The target is a chemotaxis protein histidine kinase from Paracoccaceae, possibly a single domain of it.

Target sequence: MMDWDRIEELRSEVGQEDFLEVVELFLAEVDEVVERLTANANPENYEAEFHFLKGSALNLGLAEFARACSEAEKLAASGKAETICVADPILIYADSKSALLGFLETGAAA

Starting nanobody, numbered sequentially along the chain: QVQLVESGGGLVQAGGSLRLSCAASERIPDTYPMGWFRQAPGKEREFVAAIGLFGRSTDYADSVKGRFTISRDNNKNTISLQMNSLKPEDTAVYYCAASSRVFYSIEPEDYDHWGQGTQVTVSS

Co-folded model of the target and the binder:
Amino acid sequence: MMDWDRIEELRSEVGQEDFLEVVELFLAEVDEVVERLTANANPENYEAEFHFLKGSALNLGLAEFARACSEAEKLAASGKAETICVADPILIYADSKSALLGFLETGAAA
Amino acid sequence: QVQLVESGGGLVQAGGSLRLSCAASERIPDTYPMGWFRQAPGKEREFVAAIGLFGRSTDYADSVKGRFTISRDNNKNTISLQMNSLKPEDTAVYYCAASSRVFYSIEPEDYDHWGQGTQVTVSS
Repeated sequence: MMDWDRIEELRSEVGQEDFLEVVELFLAEVDEVVERLTANANPENYEAEFHFLKGSALNLGLAEFARACSEAEKLAASGKAETICVADPILIYADSKSALLGFLETGAAA
Repeated sequence: QVQLVESGGGLVQAGGSLRLSCAASERIPDTYPMGWFRQAPGKEREFVAAIGLFGRSTDYADSVKGRFTISRDNNKNTISLQMNSLKPEDTAVYYCAASSRVFYSIEPEDYDHWGQGTQVTVSS
């Protein structure tokens, strides 16, 4: 689900003091797109939206979410956007976000 | 819209140095990546260097590591590329680029704003 090595790498790059703010910035951008997919899905936009979500997920270490977004991006690029069930990546994101936030609450104090 | 303007290009002999600057028309938060790409005649635009995440995350193409340094100034409206030990292979048009998204990428397609480019020519 999570690439914990990447999450620790990100923390080391930005420093513990700024790490939470960086995570919140990534999550705010991802949340905006996920909310749009939930409320107002438009298959014509899926290739670009899932490309963005994949890139953000990889940067943040959300490995399963990145994989789901990559699969959706490929389907959209091949002309199969209408076959994409957006509920699947949205559920994976919710689980990944919860795991990341739990990590921050219990382990990130150092 | 953000406009990017490069400066500092020119002709230099091999082994020399140049410093490129890129000014943005408005402040870009230092959490958003900015970078340099270059394009030699007959080649595709290639990644050179990027800086993001509060100016703390930098990355370089293997071909320029140790010779080029990307930096961002105090007001965050300008990035620079210090190019040392220049080689004829560094001859290209250098483009400044910026993203409106926090995520980092070495792919040109992930950058939203581009300058018009500045020519760097390294004579042998």

Nothing here has been assayed: every structure and every effect on binding is a model's prediction.

## Mutant 1

Together, p.Arg56Phe and p.Val102Asn probably impair binding. In the starting design, CDR2's Arg56 forms a salt bridge with target Asp18 and a hydrogen bond to the Val14 backbone, while CDR3's Val102 rests against target Phe26 and Glu29. The mutant cannot be placed reliably. Phenylalanine lacks the charge and asparagine puts an amide against an aromatic ring, so either could be responsible.

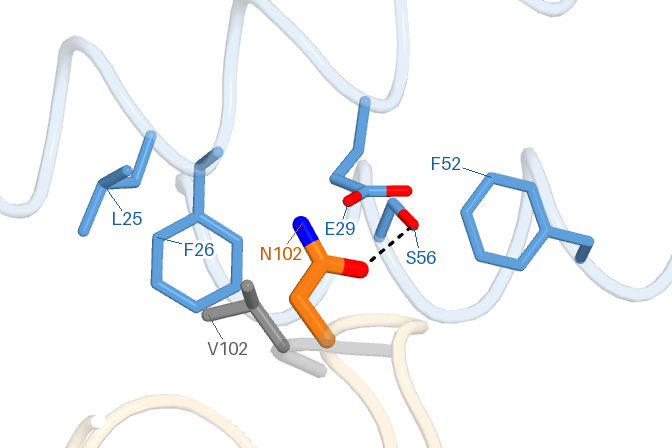
The p.Val102Asn site near target Leu25, Phe26 and Glu29, with the old side chain gray, the new one orange and target residues blue. Only one of the repeated predictions is pictured each time, with dashes for its possible hydrogen bonds; the description keeps to bonds found in a majority of the models.

## Mutant 2

With p.Tyr32Lys, p.Ser57Leu, p.Val102Ala and p.Phe103Met, engagement with the target likely fades, and the pose becomes uncertain. Binder Tyr32 and Ser57 only graze the target, but Val102 meets Phe26 and Phe103 covers target Phe52, Gly55, Ser56 and Asn59. Reduced CDR3 packing is plausible, though four substitutions cannot be disentangled.

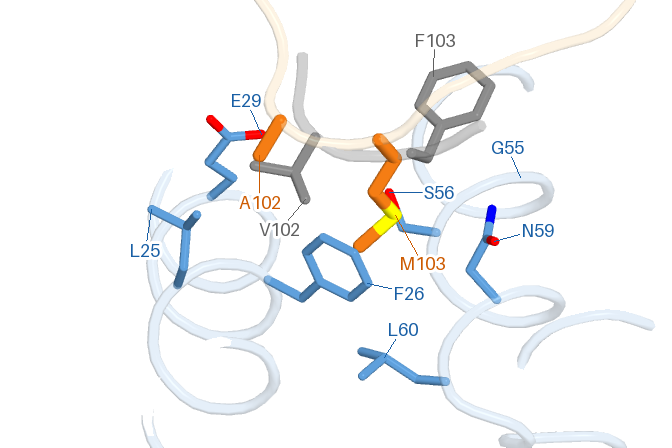
The p.Phe103Met and p.Val102Ala sites, with target Phe26, Glu29, Gly55 and Asn59.

## Mutant 3

After p.Leu53Glu and p.Phe103Met, the binder is expected to show a large loss in affinity relative to the running best, still the starting design. No dependable pose emerges. CDR2's Leu53 lies against target Val14 and Phe26, an unwelcoming place for a carboxylate, although the change at 103 may contribute.

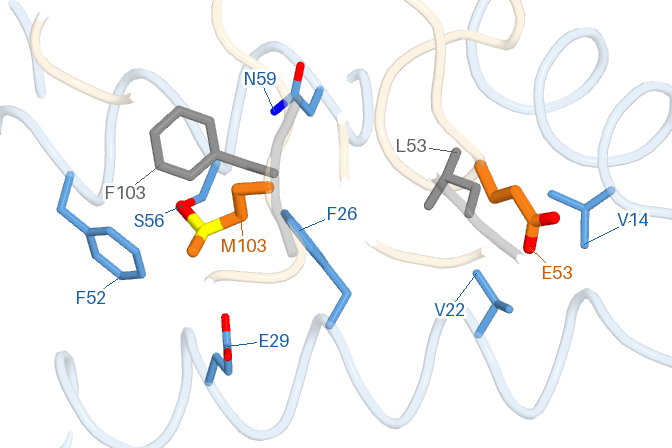
The p.Phe103Met and p.Leu53Glu sites, with target Val14, Phe26 and Phe52.

## Mutant 4

For p.Tyr32His alone, predicted affinity rises, and this mutant becomes the running best. The CDR1 histidine just brushes target Glu29, as the tyrosine did. Elsewhere, binder Leu53 picks up target Val22 and Phe103 loses target Ser56. These small shifts do not clearly explain the gain.

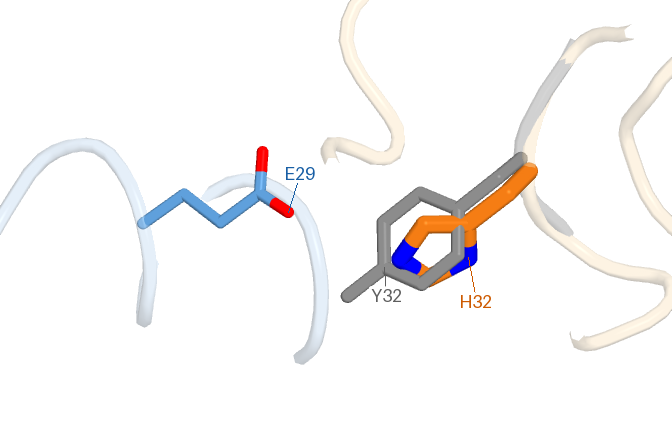
The p.Tyr32His site beside target Glu29.

## Mutant 5

Combining p.Phe54His and p.Val102Ile probably makes little difference to binding. In CDR2, His54 stays against target Asp18, giving up Val22 but hydrogen-bonding to Glu21. Ile102 keeps valine's contacts with target Leu25, Phe26 and Glu29, including the backbone hydrogen bond. Binder His32 gains a hydrogen bond to Glu29, while Arg101 stops leaning on it. The exchanges seem to balance, and the pair is set aside.

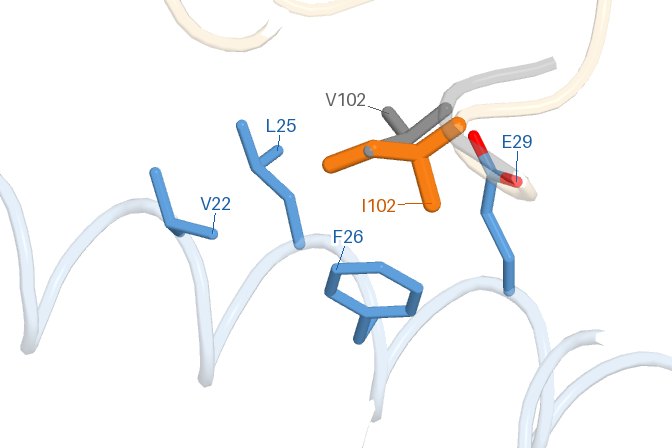
The p.Val102Ile site among target Val22, Leu25, Phe26 and Glu29.

## Mutant 6

The p.Arg56Gly variant's engagement with the target likely weakens, and its placement is unreliable. Glycine has no side chain to reach target Asp18 or Val14, and may also loosen CDR2. Because the substitution comes alone, we can pin the predicted loss on this position.

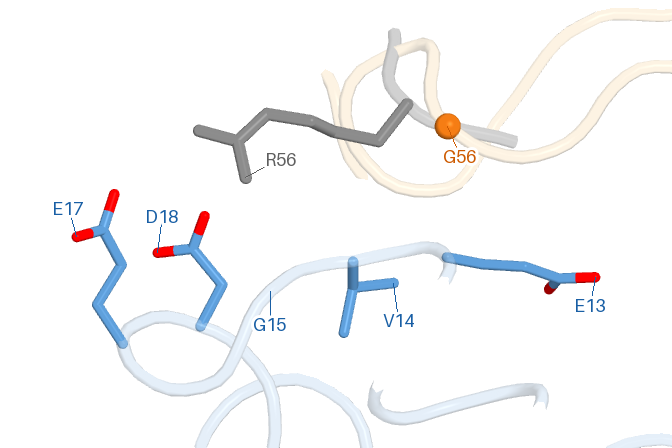
The p.Arg56Gly site, with target Glu13, Val14, Glu17 and Asp18.

## Mutant 7

After p.Thr31Ser and p.Leu53Pro, the binder should lose a great deal of affinity relative to the running best. CDR1's Thr31 touches target Leu25, and Leu53 sits against target Val14, Val22 and Phe26. Both substitutions remove nonpolar surface, and proline also constrains the backbone, which may be why no convincing pose is found.

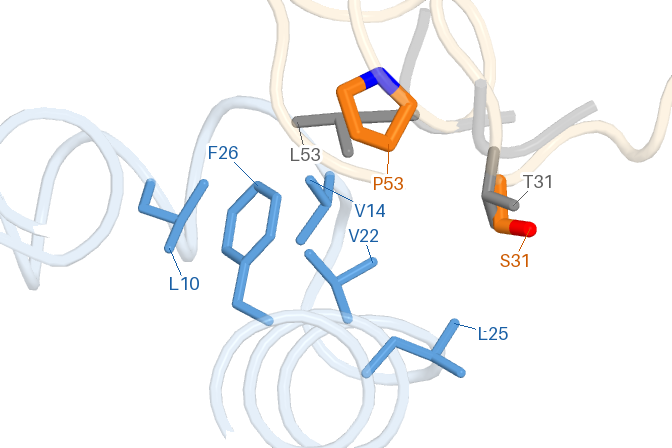
The p.Leu53Pro and p.Thr31Ser sites, with target Val14, Val22, Leu25 and Phe26.

## Mutant 8

With p.Phe54Ile, p.Ser57His, p.Tyr104Trp and p.Asp110Asn, predicted affinity falls far below the running best. The pose is too uncertain to read. Beforehand, Phe54 contacts target Asp18 and Val22, Ser57 skims Glu13, and in CDR3 the Tyr104 backbone and Asp110 hydrogen-bond to target Asn59 and His51, respectively. With both loops altered, no single cause stands out.

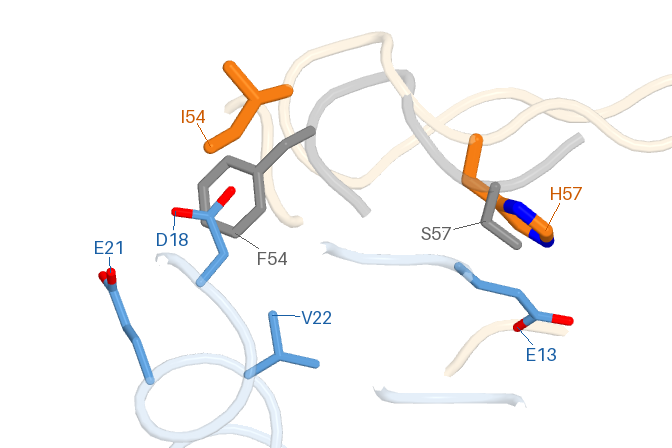
The p.Phe54Ile and p.Ser57His sites, with target Glu13, Asp18, Glu21 and Val22.

## Mutant 9

Pairing p.Tyr104Asn with p.Asp110Leu probably impairs binding severely, leaving no trustworthy pose. Leucine's side chain cannot reproduce the hydrogen bond to target His51. The bond from 104 to target Asn59 uses the backbone, so any harm from asparagine is likely indirect, perhaps through loop shape.

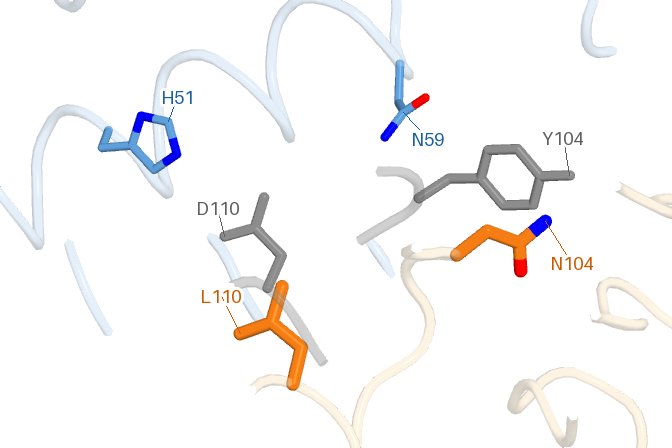
The p.Asp110Leu and p.Tyr104Asn sites, with target His51 and Asn59.

## Mutant 10

With p.Leu53Tyr, p.Phe54Asn, p.Arg101Lys and p.Phe103Tyr, engagement likely drops sharply. In the running best, Leu53 and Phe54 share target Val22, and Arg101 and Phe103 share target Phe52. Adding polar groups and bulk around these nonpolar patches could disrupt them, but the model offers no firm pose to check.

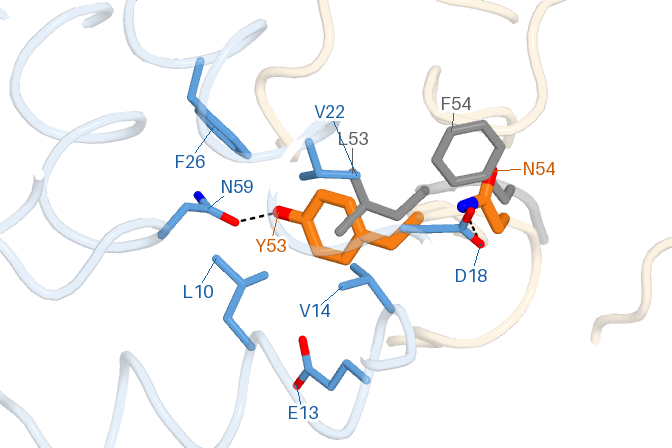
The p.Leu53Tyr and p.Phe54Asn sites, with target Val14, Asp18, Val22 and Phe26.

## Mutant 11

After p.Phe54His, p.Ser57Arg, p.Ser100Arg and p.Val102Ile, the binder is predicted to gain affinity, and all four substitutions carry forward. Where serine hardly reached target Glu13, Arg57 forms a salt bridge, despite the nearby positive charge of target Arg6. CDR3's Arg100 grazes Glu29, whereas serine made no steady contact. His54 and His32 again hydrogen-bond to target Glu21 and Glu29, and Ile102 reaches Val22 as Leu53 lets it go.

Since the changes at 54 and 102 were about neutral in mutant 5, the arginines look like the difference, plausibly by complementing an acidic surface. Neither is tested alone.

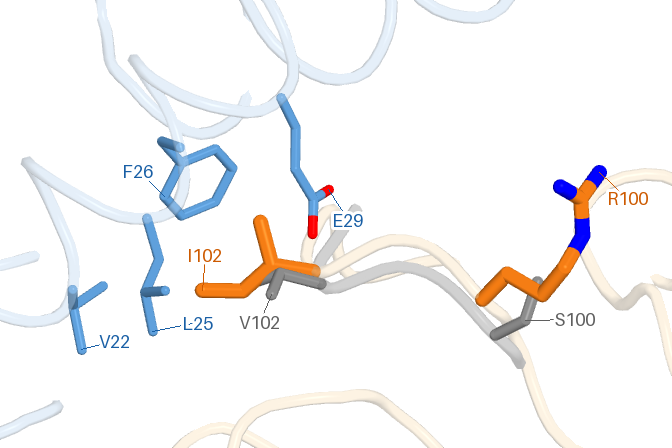
The p.Val102Ile and p.Ser100Arg sites, with target Val22, Leu25, Phe26 and Glu29.

## Mutant 12

For p.Leu53Met, p.Arg57Glu, p.Tyr104Trp and p.Asp110Ser, predicted affinity is greatly decreased relative to the running best, with no credible pose. Glu57 would face target Glu13 with a like charge in place of a salt bridge. The binder's contacts with target Val14, Asn59 and His51 are also at stake, so the charge reversal is only one candidate.

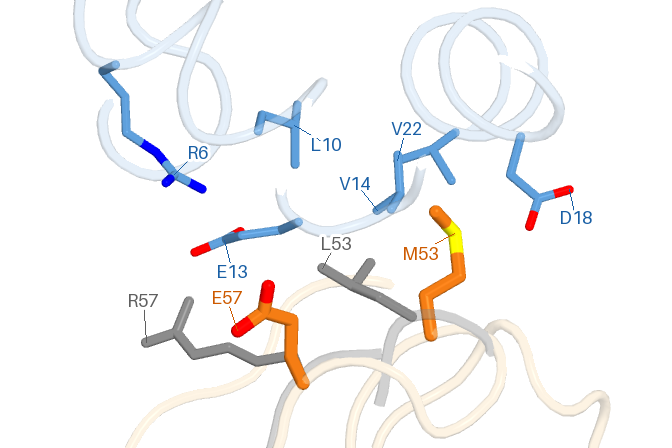
The p.Leu53Met and p.Arg57Glu sites laid onto the earlier design's pose, with target Arg6, Glu13 and Val14.

## Mutant 13

Together, p.Arg56Lys and p.Phe103Met probably improve binding, and both join the running best. Lys56 retains arginine's packing against target Glu13 and Val14, the hydrogen bond to the Val14 backbone and the Asp18 salt bridge, losing only a bridge to Glu17. Met103 keeps target Phe52 and Gly55 but releases Ser56 and Asn59.

The contacts shrink, so they do not account for the gain. Still, methionine is tolerated here, which shifts suspicion in mutants 2 and 3 toward the accompanying substitutions.

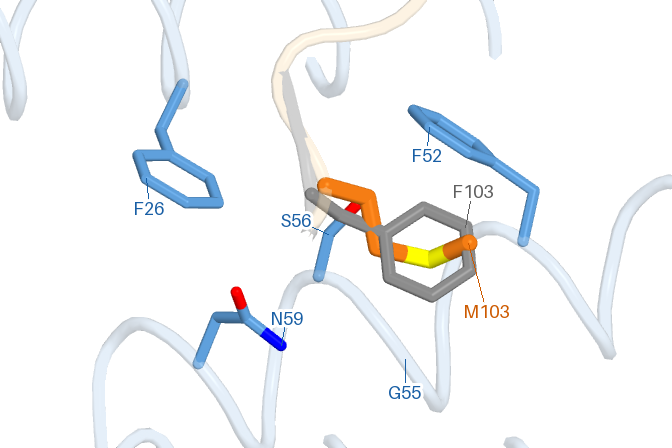
The p.Phe103Met site, with target Phe52, Gly55, Ser56 and Asn59.

## Mutant 14

With p.Arg57Lys and p.Tyr104Met, engagement likely remains steady, and the running best is unchanged. Lys57 preserves the salt bridge to target Glu13, packs against it and no longer sits close to Arg6. Met104 keeps the backbone hydrogen bond to target Asn59, suggesting that the aromatic ring is dispensable.

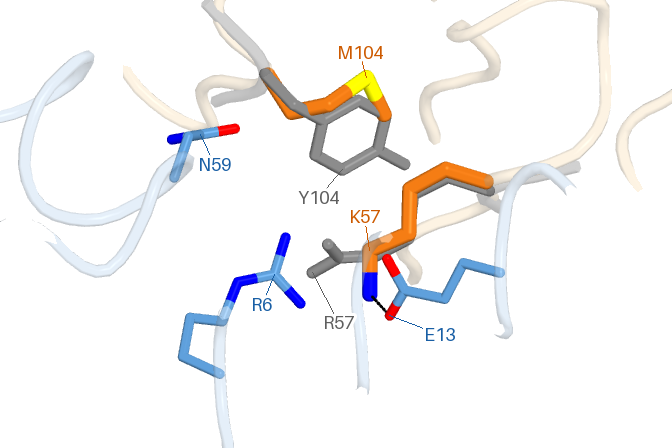
The p.Arg57Lys and p.Tyr104Met sites, with target Arg6, Glu13 and Asn59.

## Mutant 15

After p.Glu107Arg, the binder is expected to lose affinity relative to the running best. CDR3's Glu107 has no steady contact with the target, but the arginine comes close to target Lys54. Repulsion is a reasonable reading: not all of this surface welcomes positive charge.

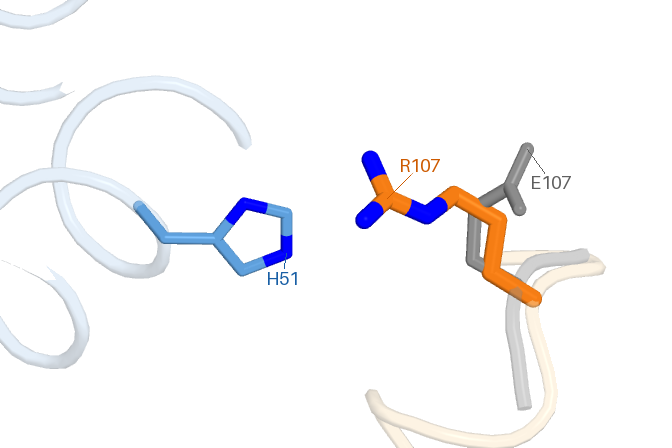
The p.Glu107Arg site, with target His51.

## Mutant 16

With p.Leu53Met, p.Arg100Leu, p.Arg101Ile and p.Tyr104Ile, predicted affinity falls steeply and the pose is unresolved. Arg101 had packed against target Glu29 and Phe52 and formed a salt bridge with Glu32, albeit near Arg36; Arg100 had grazed Glu29. Removing both charges may matter, as may disturbing Leu53 against target Val14 or the backbone at 104.

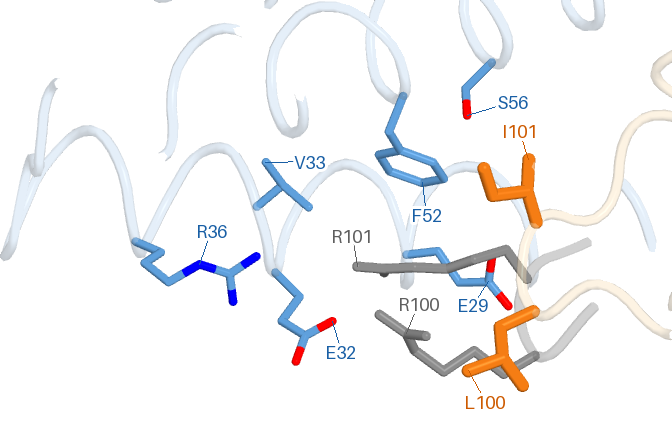
The p.Arg101Ile and p.Arg100Leu sites laid onto the earlier design's pose, with target Glu29, Glu32, Arg36 and Phe52.

## What the predictions favor

The best design overall is mutant 13, carrying p.Tyr32His, p.Phe54His, p.Arg56Lys, p.Ser57Arg, p.Ser100Arg, p.Val102Ile and p.Phe103Met. It is predicted to bind far better than the start, though its modelled interface is only moderately confident.

Final sequence: QVQLVESGGGLVQAGGSLRLSCAASERIPDTHPMGWFRQAPGKEREFVAAIGLHGKRTDYADSVKGRFTISRDNNKNTISLQMNSLKPEDTAVYYCAASRRIMYSIEPEDYDHWGQGTQVTVSS

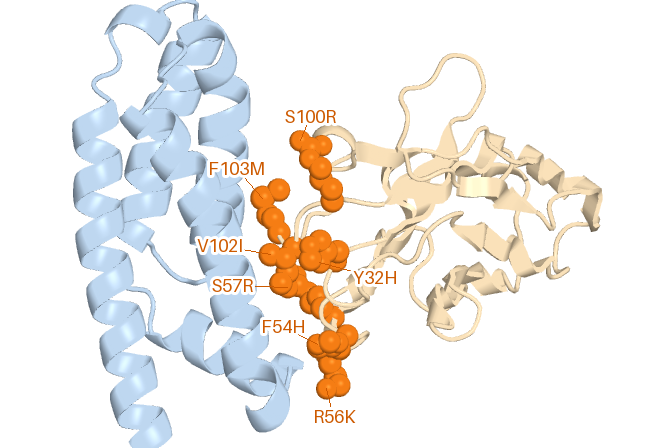
The whole final complex, with the target pale blue, the binder pale orange and side chains that differ from the start as orange spheres.

The predictions favor nonpolar packing against the target's helices, flanked by partners for its acidic residues. For packing, that means binder Leu53 against Val14, valine or isoleucine at 102 against Leu25 and Phe26, and methionine or phenylalanine at 103 against Phe52 and Gly55. Around these, they favor lysine or arginine at 56 and 57 for target Asp18 and Glu13, and Arg101 for Glu32. Histidines at 32 and 54 supply hydrogen bonds to target Glu29 and Glu21. Binder Asp110 pairs with target His51, while position 104 holds Asn59 through its backbone and accepts tyrosine or methionine.

The clearest things to avoid are stripping the side chain from binder position 56 and putting arginine at 107, near target Lys54. Leu53, Arg101 and Asp110 are also best left alone: every mutant replacing one is predicted to bind far worse, though always with other substitutions alongside.